Interviewer: The target is the mRNA interferase MazF from Pseudobutyrivibrio: MKEFYQGDIIKINGFGNVFLIVSKNAFIKERKMFHVSPIVNTDLINPMNIPINGVEGTEGTVICEEIKLIDPVARVCNKVDRINYWSIINISDAIQGMFEYD

The starting design is an 88-residue minibinder: EYERLRRELEGIFDENEDFLKEFLSEDQLELVRDALENGEDMDEIFGENPDLQAAFKAMGKSRRGKRVLRRMARTHRLLPRALAEMQQ

How does it sit?

Designer: Its helices gather around the target's Tyr85 and Trp86, while the fifth runs past the target's Ile89, Asn90 and Asp93 toward Pro47. All structures and changes in binding here are computed, not measured.

Interviewer: The first trial gives the binder asparagine in place of Gly47 and lysine in place of Ala84. Neither original has a steady contact.

Designer: This version is predicted to bind more tightly and becomes the baseline. Asn47 hydrogen-bonds to the target's Asn84 and Asn53 backbone, while Lys84 finds no steady partner. The new bonds probably help, though neither replacement is isolated.

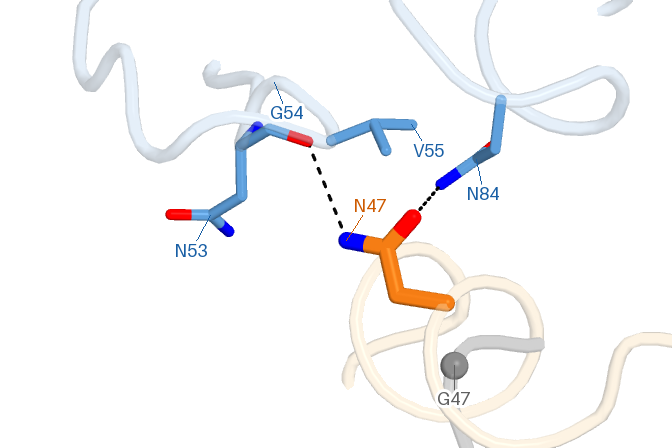
Asparagine in place of Gly47 near target Asn53 and Asn84, with old side chains gray, new ones orange and target residues blue. Each close-up shows one of several predicted models, with close polar atoms joined by dashes; some don't hold up in repeat predictions, and the text doesn't count them.

Interviewer: What about isoleucine in place of Lys57, which touches target Tyr85, and tryptophan in place of Arg77, which bonds to target Pro47, Asn90 and Asp93?

Designer: The predicted effect is strongly negative. Ile57 still touches Tyr85, but Trp77 merely rests against the target's Pro47 loop. Losing arginine's hydrogen bonds and salt bridge is the likely cost.

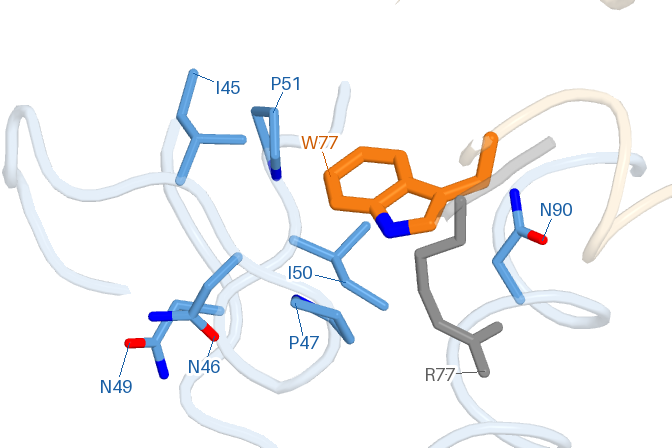
Tryptophan in place of Arg77, near target Ile45, Pro47 and Asn90.

Interviewer: Next come phenylalanine in place of Met42, leucine in place of Phe46 and tryptophan in place of Phe56, all touching target Trp86, plus lysine in place of Arg77.

Designer: That design is far less likely to bind, by the model. It has no reliable placement on the target, so contacts cannot explain why.

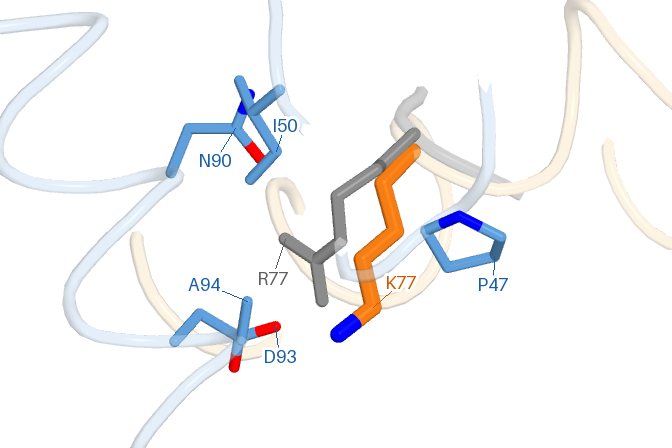
Lysine in place of Arg77, overlaid on the earlier pose near target Asn90 and Asp93.

Interviewer: Take phenylalanine in place of Leu36 and isoleucine in place of Phe46, both against target Trp86. Add glutamate in place of Asp43, which bonds to target Asn53, Asn84 and Ser87, and methionine in place of Arg70, which bonds to target Asp93 and Gln96.

Designer: It is predicted to bind much more weakly. The first three keep similar partners, but Met70 only packs on Asp93, and binder Asn47 loses a hydrogen bond. The missing polar contacts may be responsible.

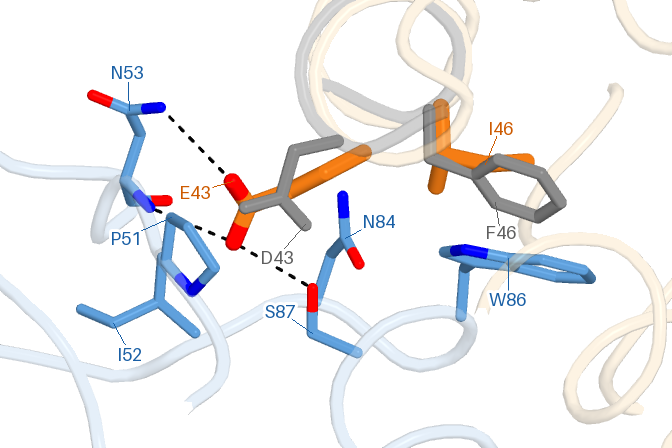
Glutamate in place of Asp43 and isoleucine in place of Phe46, near target Asn53, Asn84 and Trp86.

Interviewer: And methionine in place of Leu69, which touches target Ile89, with tyrosine in place of Ala73, which touches target Trp86, Ile89 and Asn90?

Designer: The predicted effect is heavily negative, and no dependable pose emerges. Tyrosine may be too bulky for alanine's snug position.

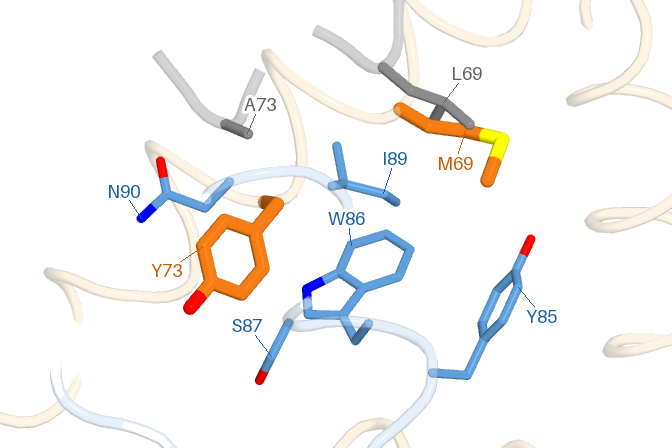
Tyrosine in place of Ala73 and methionine in place of Leu69, near target Trp86 and Ile89.

Interviewer: Now tyrosine in place of Leu78, which packs on target Pro47, and valine in place of Arg81, which grazes it.

Designer: The pair is predicted to bind more weakly. Tyr78 keeps Pro47, Val81 makes no steady contact, and binder Asp43 switches hydrogen-bond partners. These shifts give no clear cause.

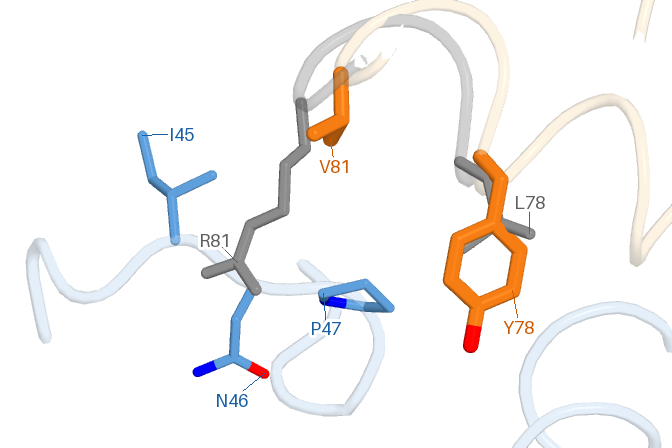
Tyrosine in place of Leu78 and valine in place of Arg81, near target Pro47.

Interviewer: How about glutamate in place of Asp43 with leucine in place of Arg77? Both originals make hydrogen bonds.

Designer: Binding becomes far less likely, by the model. Glu43 only packs on target Asn84 and Trp86, and Leu77 on target Asn90. Binder Asn47 loses its bonds too, so both polar anchors seem undone.

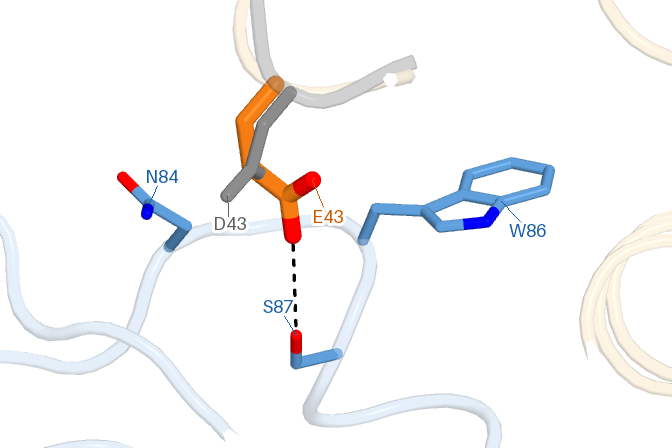
Glutamate in place of Asp43 near target Asn84, Trp86 and Ser87, with the old binder overlaid on the new pose.

Interviewer: Consider alanine in place of Leu36, which touches target Trp86, and tyrosine in place of Leu78, against target Pro47.

Designer: The predicted effect is positive, making this the baseline. Ala36 lets go of Trp86, so that contact appears dispensable. Tyr78 stays on Pro47, and binder Asn47 gains packing on target Val55. Tyrosine also appeared in a weaker design, so it cannot simply take the credit.

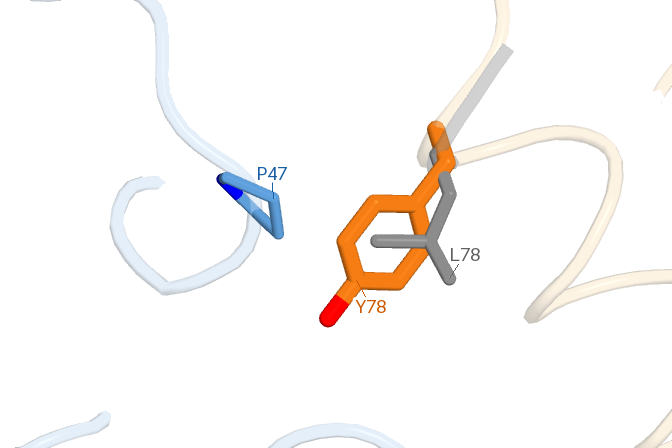
Tyrosine in place of Leu78, beside target Pro47.

Interviewer: Next is asparagine in place of Phe46, which packs on target Asn84 and Trp86, and glutamate in place of Gln53, which contacts target Asn84 and the Tyr85 backbone.

Designer: This one is predicted to bind more weakly. Glu53 gains a salt bridge to target Arg82, but binder Asn46 has no contact with Trp86, and bonds to target Asn53 are lost. Removing the aromatic ring plausibly outweighs the gain.

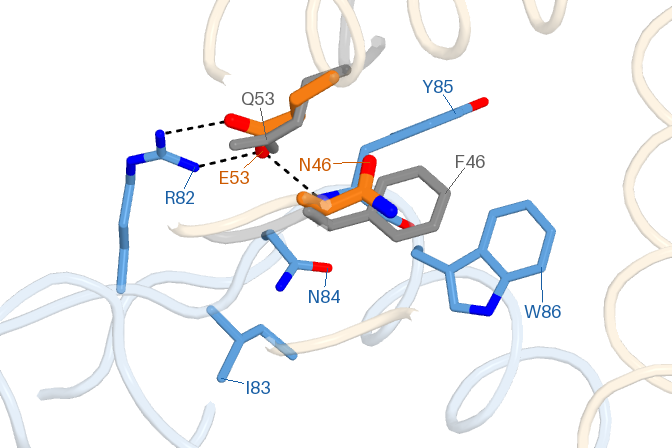
Glutamate in place of Gln53 and asparagine in place of Phe46, near target Arg82 and Trp86.

Interviewer: Suppose serine in place of Asn47, lysine in place of Arg70 and tyrosine in place of Arg77, all hydrogen bonders, plus valine in place of Met72, against target Trp86.

Designer: The predicted effect is sharply negative, and the binder shifts. Val72 keeps Trp86, but Ser47 loses its contacts, and neither Lys70 nor Tyr77 bridges to target Asp93. Those combined losses probably explain it.

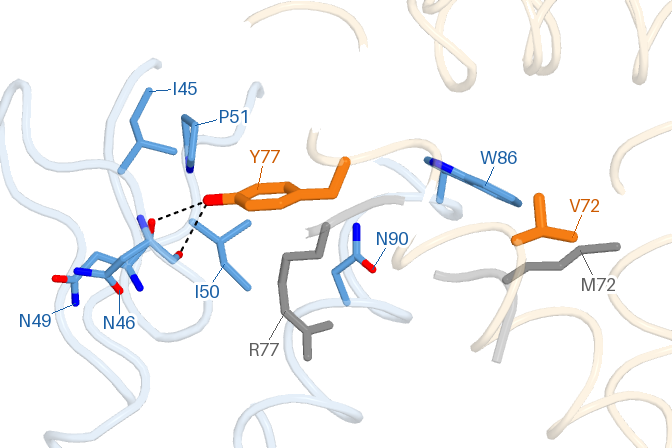
Tyrosine in place of Arg77 and valine in place of Met72, near target Ile50 and Trp86.

Interviewer: What of serine in place of Gln53, beside target Asn84 and Tyr85, and tryptophan in place of Leu69, against target Ile89?

Designer: They leave the design much less likely to bind, by the model. Ser53 keeps the backbone bond but no longer packs on Asn84. Trp69 still touches Ile89, yet binder Arg70 and Ala73 lose packing, suggesting that its bulk displaces the helix.

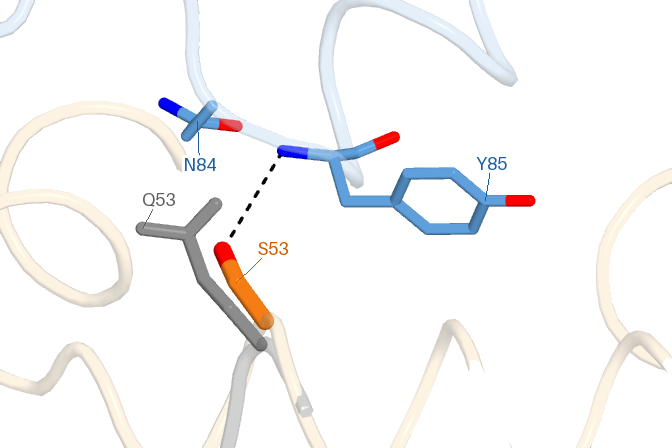
Serine in place of Gln53, near target Asn84 and Tyr85.

Interviewer: Then lysine in place of Arg74, which forms a salt bridge with target Asp93, and serine in place of Arg81, against target Pro47?

Designer: It is predicted to bind far more weakly. Lys74 hardly reaches Asp93, Ser81 has no steady contact, and bonds to target Asn53 disappear. Positive charge alone may not substitute for arginine's reach and shape.

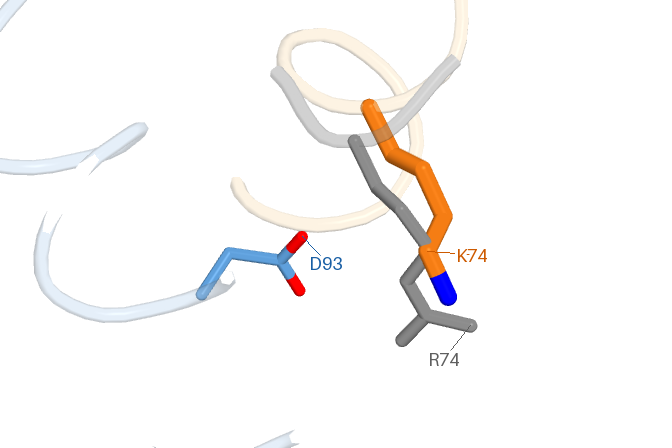
Lysine in place of Arg74, beside target Asp93.

Interviewer: Another trial puts serine in place of Asp43 and glutamate in place of Gln53, both by target Asn84, with isoleucine in place of Met72 and valine in place of Ala73, both on target Trp86.

Designer: It is predicted to bind more tightly, and all four enter the baseline. Ser43 bonds to target Asn53, Asn84 and Ser87, and Glu53 bridges to target Arg82. Ile72 and Val73 keep their predecessors' partners. The added charge pair and fuller packing may both contribute.

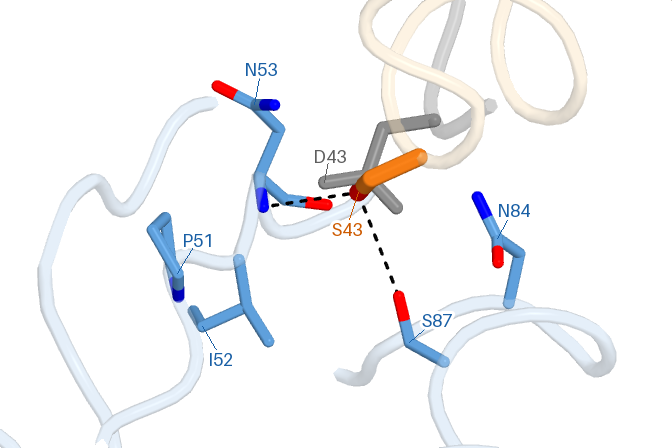
Serine in place of Asp43, near target Asn53, Asn84 and Ser87.

Interviewer: What happens on restoring aspartate in place of Ser43 and alanine in place of Val73, giving up those side chains' contacts?

Designer: The predicted effect is negative. Asp43 bonds to the same target residues, but Ala73 misses target Ile89. So serine and valine help as a pair, perhaps through valine's extra packing.

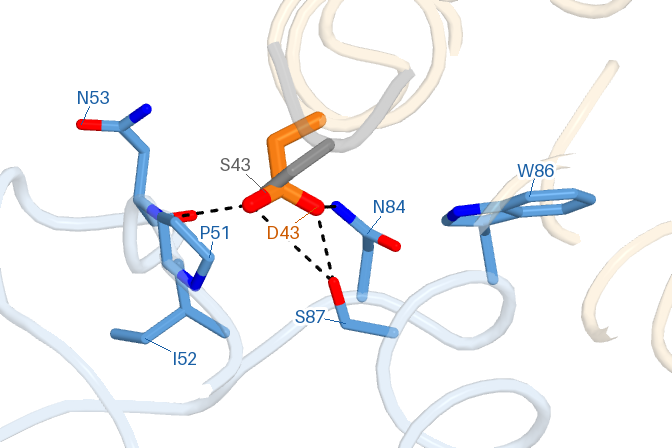
Aspartate in place of Ser43, near target Asn53, Asn84 and Ser87.

Interviewer: And phenylalanine in place of Lys57, which touches target Tyr85 near the like-charged Arg82, with glutamine in place of Arg74, paired with target Asp93?

Designer: That variant is less likely to bind, by the model. Phe57 keeps Tyr85, but Gln74 trades the salt bridge for a hydrogen bond, and binder Arg77 loses target Pro47 and Ile50. These losses apparently outweigh any relief from repulsion.

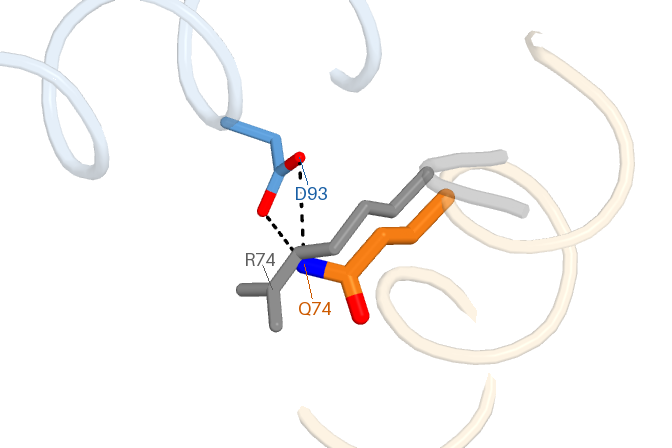
Glutamine in place of Arg74, beside target Asp93.

Interviewer: What about proline in place of Glu26, which has no steady contact, and valine in place of Arg81, against target Pro47?

Designer: Predicted binding is essentially unchanged, so the baseline stays. Pro26 remains out of contact, while Val81 packs on target Asn46 and Pro47. This edge position seems not to need arginine.

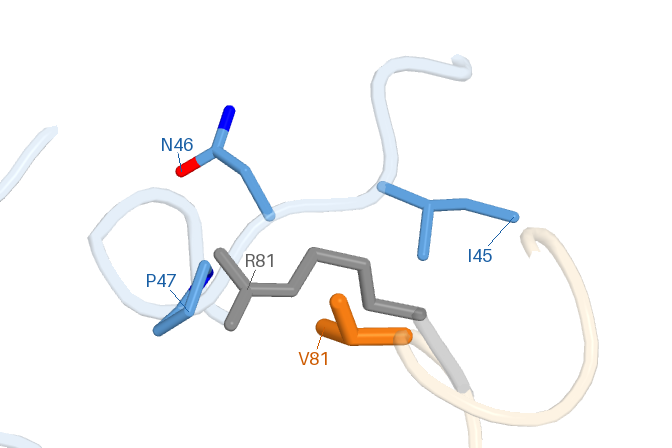
Valine in place of Arg81, near target Asn46 and Pro47.

Interviewer: Which design comes out best?

Designer: The baseline carrying Ala36, Ser43, Asn47, Glu53, Ile72, Val73, Tyr78 and Lys84. It has a confidently modelled interface and is predicted to bind much more tightly than the start: EYERLRRELEGIFDENEDFLKEFLSEDQLELVRDAAENGEDMSEIFNENPDLEAAFKAMGKSRRGKRVLRRIVRTHRYLPRALKEMQQ

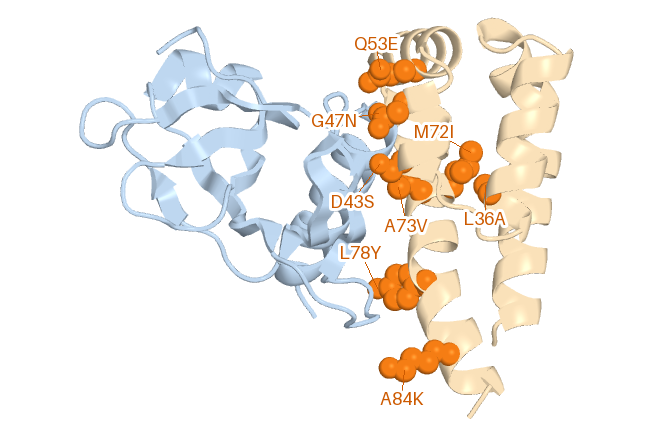
The final complex, with the target pale blue, the binder pale orange and changed side chains as orange spheres.

Interviewer: What does this target want from a binder?

Designer: The predictions favor hydrophobic cover for the target's Tyr85, Trp86 and Ile89, from binder Met42, Phe46, Phe56, Leu69, Ile72 and Val73. They favor compact polar residues at binder positions 43 and 47, bonding to target Asn53 and Asn84, and accommodate glutamate at 53 facing target Arg82. They also favor arginines at binder positions 70, 74 and 77 around target Asp93, since every trial replacing one fares worse.

They argue against bulky rings at binder positions 69 and 73, glutamate at 43, and losing the ring at 46. Because the replacements always come in groups, each single-position preference remains an inference.